# Changing an antibody Fv against an acyl carrier protein

The target was an acyl carrier protein from an unclassified Pseudoclavibacter: MTQATRSAIQASLIELVQDEFLDGDEELTHETPLLEWGVLKSIELTRLVNFIETEYRVRVPAEAVIAENMRDINAISSLVENLLAVPASK

The starting binder was an antibody Fv: VH: QVQLQQWGAGLLKPSETLSLTCAVYGGSSRGTHWSWIRQPPGKGLEWIGEIEDDGTTDYNPSLKSRVTISVDTSKNQFSLKLSSVTAADTAVYYCARVIYLGTVKAIVNWGQGTLVTVSS VL: DVVMTQSPLSLPVTPGEPASISCRSSQSLVAFRGKNYLDWYLQKPGQSPQLLIYLASNRFSGVPDRFSGSGSGTDFTLKISRVEAEDVGVYYCMQKLFLPPTFGQGTKVEIK

Predicted structure:
Amino acid sequence: MTQATRSAIQASLIELVQDEFLDGDEELTHETPLLEWGVLKSIELTRLVNFIETEYRVRVPAEAVIAENMRDINAISSLVENLLAVPASK
Amino acid sequence: QVQLQQWGAGLLKPSETLSLTCAVYGGSSRGTHWSWIRQPPGKGLEWIGEIEDDGTTDYNPSLKSRVTISVDTSKNQFSLKLSSVTAADTAVYYCARVIYLGTVKAIVNWGQGTLVTVSS
Amino acid sequence: DVVMTQSPLSLPVTPGEPASISCRSSQSLVAFRGKNYLDWYLQKPGQSPQLLIYLASNRFSGVPDRFSGSGSGTDFTLKISRVEAEDVGVYYCMQKLFLPPTFGQGTKVEIK
């Protein structure tokens, strides 16, 4: 299995947040400050983590759910890429 | 109208480092990502990598140990370095502009290409 | 790497004739919300590639409506309803779901 591209990861995350957290508001970009604007509260973060784990078959460590990683789509995408790239505990 | 112009040395010996630069004219670099793609003579296209506006890079795993893509936002330029070249690296090299079409990125504007030949 | 296989590799056509190009991927390209991460490019003689279709079926701005893309999963098709002389060149499909993005080997369309 090959790793998903960053572009594909970003697109899926934008669609998740736009369509499922914001009721189809189409004005998100990869730079929209999701935490600062209150888009990602505790319920949304739980759903986001579940989506990432299910879609990409990775485990998101609890310590990774921090502001630096969840700030915007760019940060979340980098977290997902890092989790996919780690040849961890095979 | 966005245009890309590329330059760099076109003839290398094995073990040298390929170095190409691409300049962007007629558009903003904000929200724009950049890519390098190559095409060996008579062959298909191969994606080399991409750099985002924040400096984040994504490389073809087959080239990752030898490739560096960088951006100079003050000059509106981005570059490719590919170290330790061999004859297999002979190709036309394209720089390209990557933009968002809706939620997805796509490679849209391509430079004219630079033939790089690696010979003994 | 995901292998993209095009057929035919050479497609001689008569102007006004329809043309159809097949692209098959070694892995499914469908992802979240049913999107198919497959783009089509045309490289005209002596030119750089140009984007025709993105996400399997969306025409890029300025692309004539005689071009259409279809397909899902592993099987994709580019159709030209009436080939014109300016449509000659090499057509490539590209997947962008998996790293690295990969291209098909190309289909050369030429006037016979």

Residues are numbered sequentially along each chain. All structures and outcomes here were computed, and none was tested experimentally.

## The site

The site centred on the target's N-terminal loop and the helix after it. At the start, light-chain CDR-L3 ran along target T2, Q3 and T5, while CDR-L1 faced the helix from A8 to the acidic E15, D19 and E20. Heavy-chain CDR-H2 met target R6, and CDR-H3 reached S7, Q10, I14, E15 and H30. Each candidate was built on the working design, the best so far, and compared with it.

## Light-chain L99E

In CDR-L3, L99 lay against target Q3, and their backbones were hydrogen-bonded. The predicted call on L99E was no real difference, so it was not kept. Glutamate preserved both contacts, plausibly because a backbone bond does not need a particular side chain.

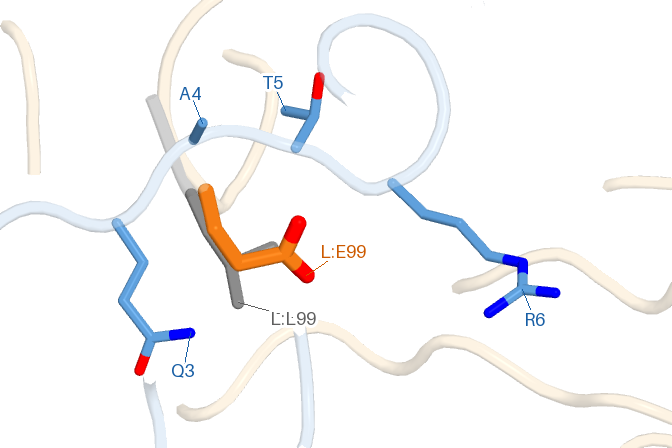
Light-chain L99E is shown near target Q3 and T5, with the old side chain gray, the new one orange and target residues blue. Throughout, dashed lines are the polar contacts of just the one model drawn; the text counts only contacts that most of the models share.

## Heavy-chain Y100P with light-chain F32L and F98P

Heavy-chain Y100 hydrogen-bonded to target Q10 and touched H30. Light-chain F32 rested on target S12, E15, L16 and F51, and light-chain F98 on T2. In the modelled complex, the three changes sharply reduced affinity and were discarded. No reliable binding geometry emerged. The prolines may have distorted their loops, or leucine may have covered too little surface, but no single change could be blamed.

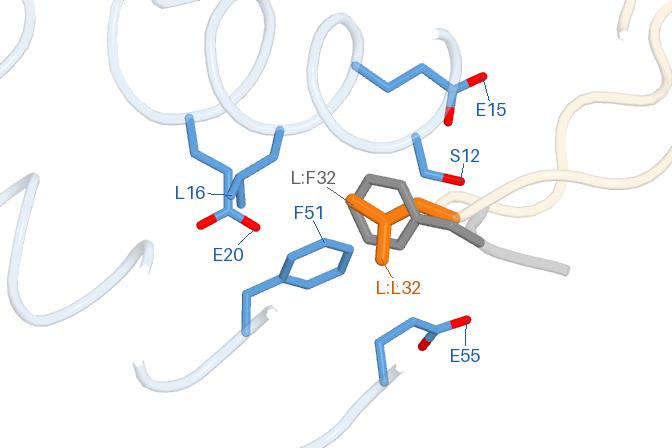
Light-chain F32L is shown with target S12, E15, L16 and F51.

## Heavy-chain Y100N

This candidate changed only the CDR-H3 tyrosine that met target Q10 and H30. Grafting Y100N onto the working design left its predicted grip about the same, and tyrosine stayed. Asparagine made no stable contact, although heavy-chain E50 gained a hydrogen bond to target S7. Either the ring contributed little or the new bond compensated.

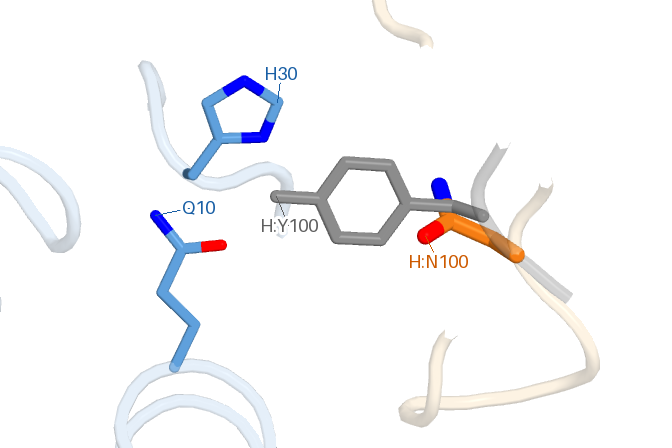
Heavy-chain Y100N is shown with target Q10 and H30.

## Light-chain F98H

F98 in CDR-L3 leaned on target T2. With the working design as baseline, F98H kept computed affinity roughly level and was not adopted. Histidine retained the contact and added a hydrogen bond to T2. Near a chain end, such a bond may merely replace one to water.

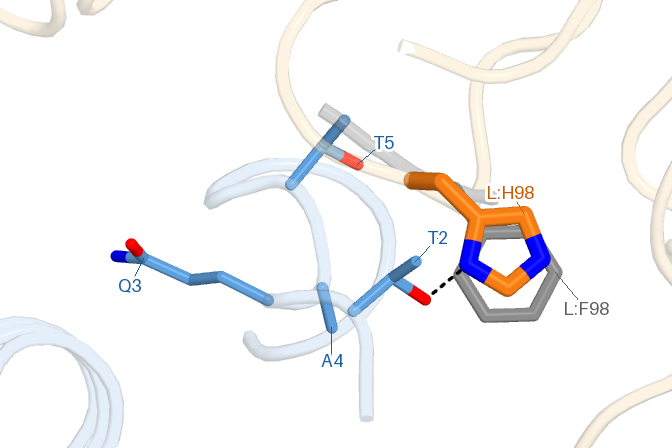
Light-chain F98H is shown with target T2 through T5.

## Light-chain R33N

R33 in CDR-L1 lay against target E15 and D19 and formed salt bridges with D19 and E20. In the R33N variant, predicted recognition was far poorer than in the working design, and the change was dropped. The binder could not be placed with confidence. A short, neutral side chain probably could neither reach nor balance this acidic patch.

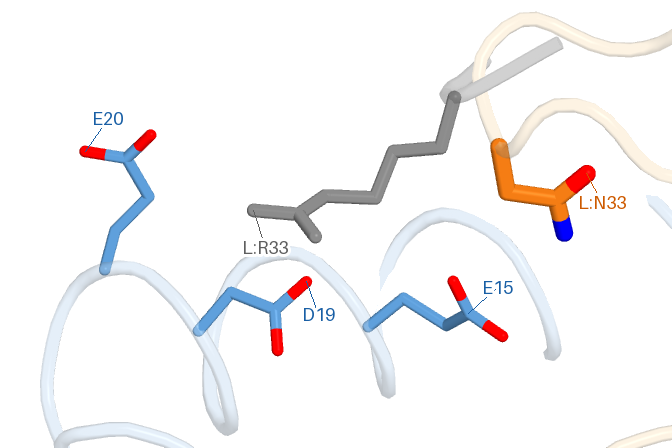
Light-chain R33N is shown with target E15, D19 and E20.

## Light-chain R33K, F98Y and L99V

This candidate combined changes to the arginine that bridged target D19 and E20, the phenylalanine on T2 and the leucine on Q3. The computed verdict was an improved binder, which became the working design.

Light-chain K33 kept both salt bridges, supporting the idea that a long, positive side chain mattered there. Y98 still touched target T2, while V99 kept the backbone bond and contact with Q3 and also reached T5. The branched valine may have fitted more snugly, but the gain could be credited only to the set.

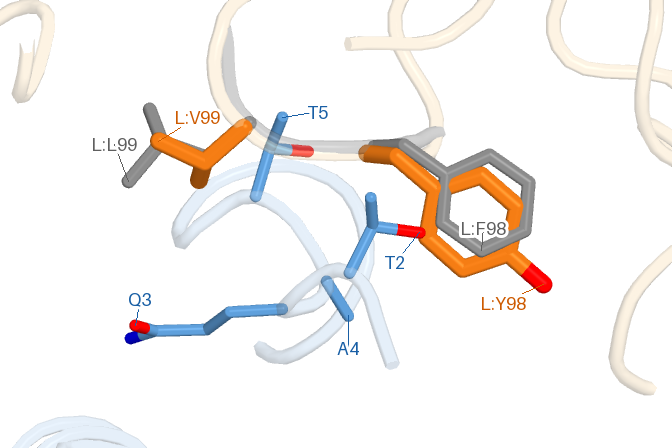
Light-chain L99V and F98Y are shown with target T2 through T5.

## Light-chain K96Y

K96 in CDR-L3 hydrogen-bonded to target T5 through its backbone. The predicted call on K96Y was worse, so lysine remained. Tyrosine kept that bond, and the contacts did not explain the loss.

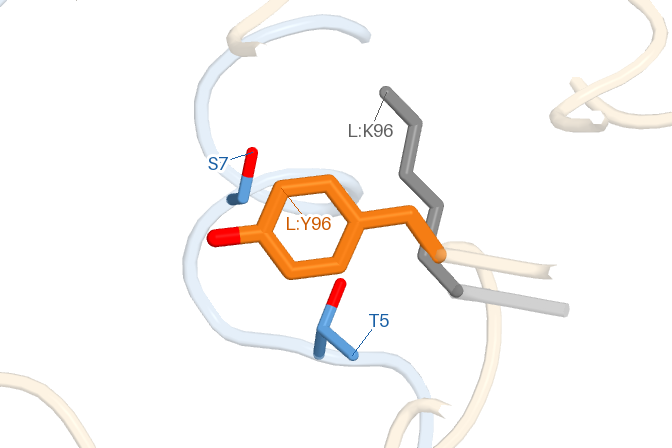
Light-chain K96Y is shown with target T5 and S7.

## Light-chain Y37N

Y37 in CDR-L1 sat against target A8. For the binder in complex with the target, Y37N was predicted to reduce affinity, and it was set aside. Asparagine only grazed A8. Heavy-chain K105 also lost its backbone bond to target S7, and V104 replaced T103 against target A11. A small alanine leaves room on a helix face, and the large ring probably filled it while supporting CDR-H3.

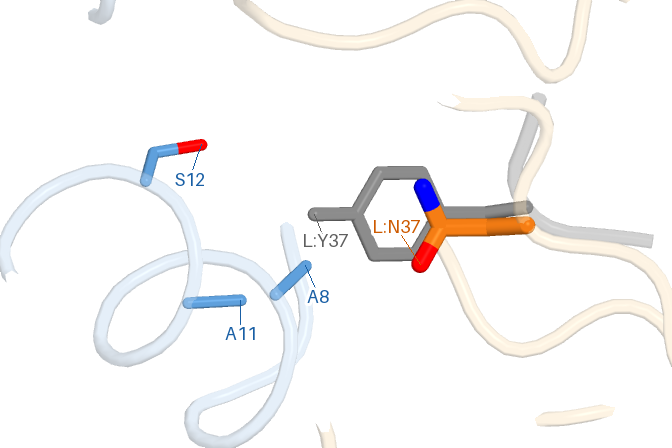
Light-chain Y37N is shown with target A8, A11 and S12.

## Heavy-chain K105H

K105 in CDR-H3 touched target S7 and hydrogen-bonded to it through the backbone. Grafting K105H onto the working design tightened its predicted grip, and the change was carried forward.

Histidine itself only brushed target S7, Q10 and H30. Elsewhere, heavy-chain E50, E52 and D54 gained hydrogen bonds to target S7, Q10 and N74, respectively. Some contacts were lost, including the bond from heavy-chain Y100 to Q10. The benefit therefore seemed indirect, perhaps from CDR-H2 settling closer to polar partners.

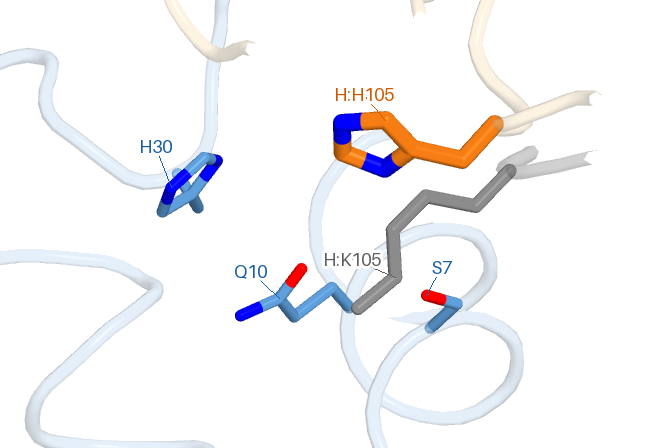
Heavy-chain K105H is shown with target S7, Q10 and H30.

## Heavy-chain H33K

H33 in CDR-H1 made only glancing contact with target S7, Q10 and H30. Against the working design, H33K raised computed affinity and was adopted. Lysine hydrogen-bonded to S7 and Q10, likely because its long, flexible side chain could bring a donor to their oxygens. These bonds apparently outweighed any repulsion from nearby target R6.

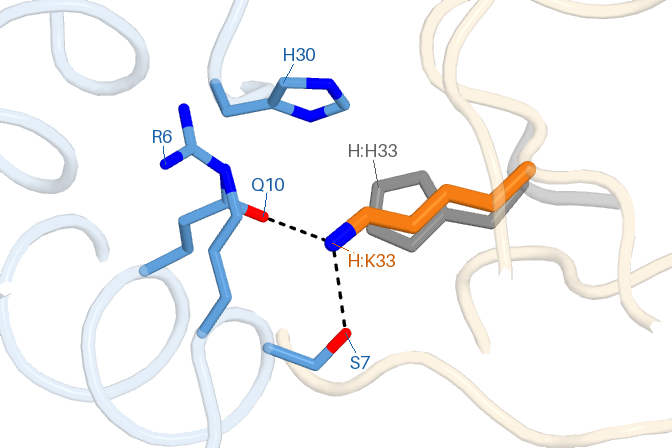
Heavy-chain H33K is shown with target R6, S7, Q10 and H30.

## Heavy-chain T56V

T56 in CDR-H2 rested against target R6. In the T56V variant, predicted recognition about equalled that of the working design, which kept threonine. The similarly shaped valine held the same contact, suggesting that the hydroxyl added little.

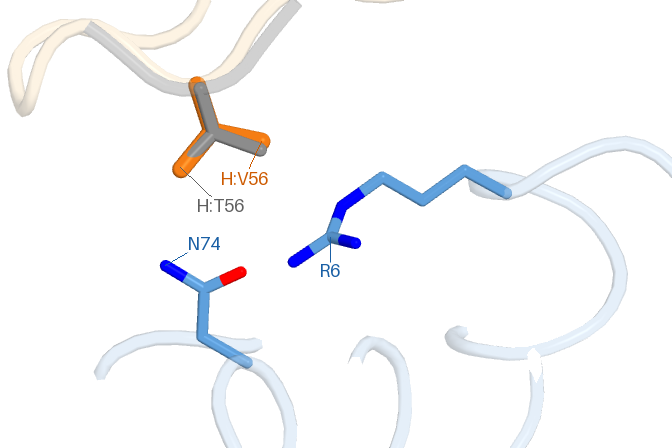
Heavy-chain T56V is shown with target R6 and N74.

## Heavy-chain D54T and Y100L with light-chain K96H

Heavy-chain D54 hydrogen-bonded to target N74. Heavy-chain Y100 now touched target I14, T29 and H30 and hydrogen-bonded to H30, while light-chain K96 retained its backbone bond to T5. The computed verdict was a roughly equivalent binder, and none of the changes was kept.

Threonine scarcely reached N74, leucine lay against target Q10, A11 and I14, and histidine preserved the T5 bond. Heavy-chain E52 lost its bonds to target H30 and N74. Leucine's nonpolar contacts may have offset the lost polar ones, though the individual effects could not be separated.

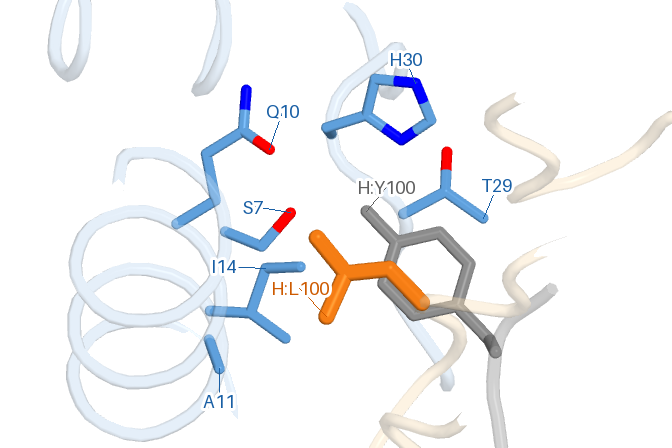
Heavy-chain Y100L is shown with target Q10, A11, I14, T29 and H30.

## Light-chain Y37P, L97E and V99P

Y37 covered target A8, while L97 and V99 made backbone-to-backbone bonds with target T5 and Q3. The predicted call on the trio was far worse, and it was rejected. No dependable complex was obtained. Proline lacks a backbone amide hydrogen and may have disrupted the CDR-L3 pairing. Losing the Y37 ring or adding glutamate could also have contributed.

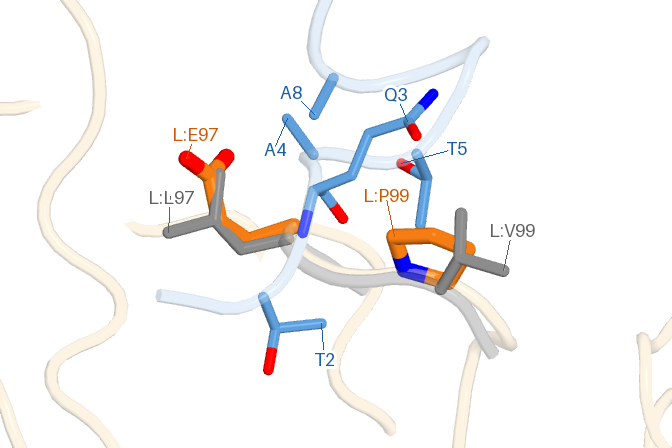
Light-chain V99P and L97E are shown with target T2 through T5 and A8.

## Heavy-chain R30K

R30 in CDR-H1 skimmed target T29, E31 and T32. In the modelled complex, R30K was essentially neutral for affinity, so arginine stayed. Lysine just brushed T29, as might be expected for a conservative swap at the edge of the interface.

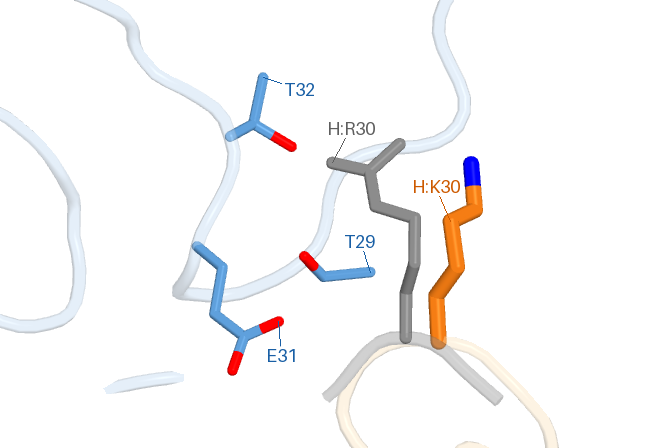
Heavy-chain R30K is shown with target T29, E31 and T32.

## Heavy-chain D54T

Here the CDR-H2 aspartate bonded to target N74 was changed alone. Grafting D54T onto the working design made little difference to its predicted grip, and it was not retained. The bond disappeared, as did those from heavy-chain E50 to target S7 and from E52 to H30 and N74. These polar contacts thus appeared individually dispensable.

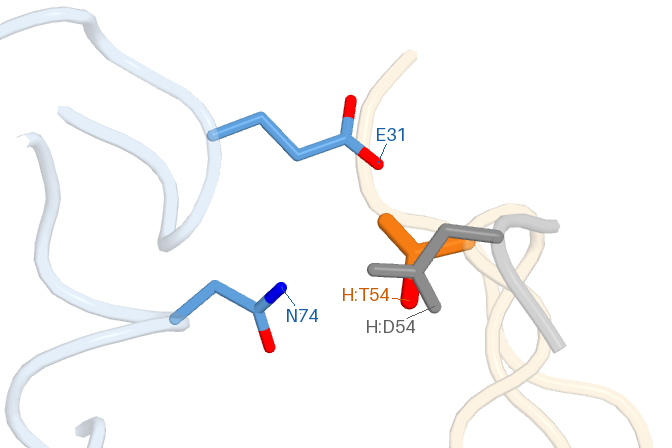
Heavy-chain D54T is shown with target E31 and N74.

## The final design

The best design carried light-chain R33K, F98Y and L99V with heavy-chain K105H and H33K. It had a confidently modelled interface and was predicted to bind far better than the start.

Its sequence was: VH: QVQLQQWGAGLLKPSETLSLTCAVYGGSSRGTKWSWIRQPPGKGLEWIGEIEDDGTTDYNPSLKSRVTISVDTSKNQFSLKLSSVTAADTAVYYCARVIYLGTVHAIVNWGQGTLVTVSS VL: DVVMTQSPLSLPVTPGEPASISCRSSQSLVAFKGKNYLDWYLQKPGQSPQLLIYLASNRFSGVPDRFSGSGSGTDFTLKISRVEAEDVGVYYCMQKLYVPPTFGQGTKVEIK

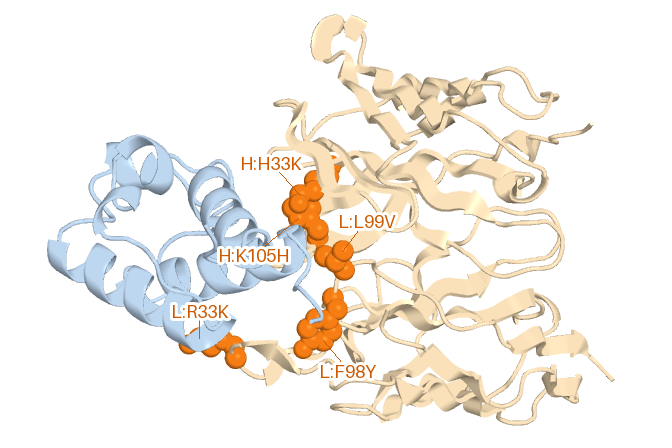
The final complex is shown with the target pale blue, the binder pale orange and the changed side chains as orange spheres.

## What this target wants

The predictions favored a long, positive side chain at light-chain 33, facing target D19 and E20, and a large ring at light-chain 37, over A8. Light-chain F32 and K35 also met the helix, but neither was changed alone. CDR-L3 paired with target Q3 and T5 through its backbone, with some side-chain freedom at 98 and 99. On the heavy chain, the predictions favored lysine at 33, reaching target S7 and Q10, and histidine at 105. Heavy-chain 30, 54, 56 and 100 tolerated substitution without a clear gain.

The results argued against asparagine at light-chain 33 or 37 and tyrosine at light-chain 96. Prolines in the contact loops also looked risky, although they were tried only alongside other changes.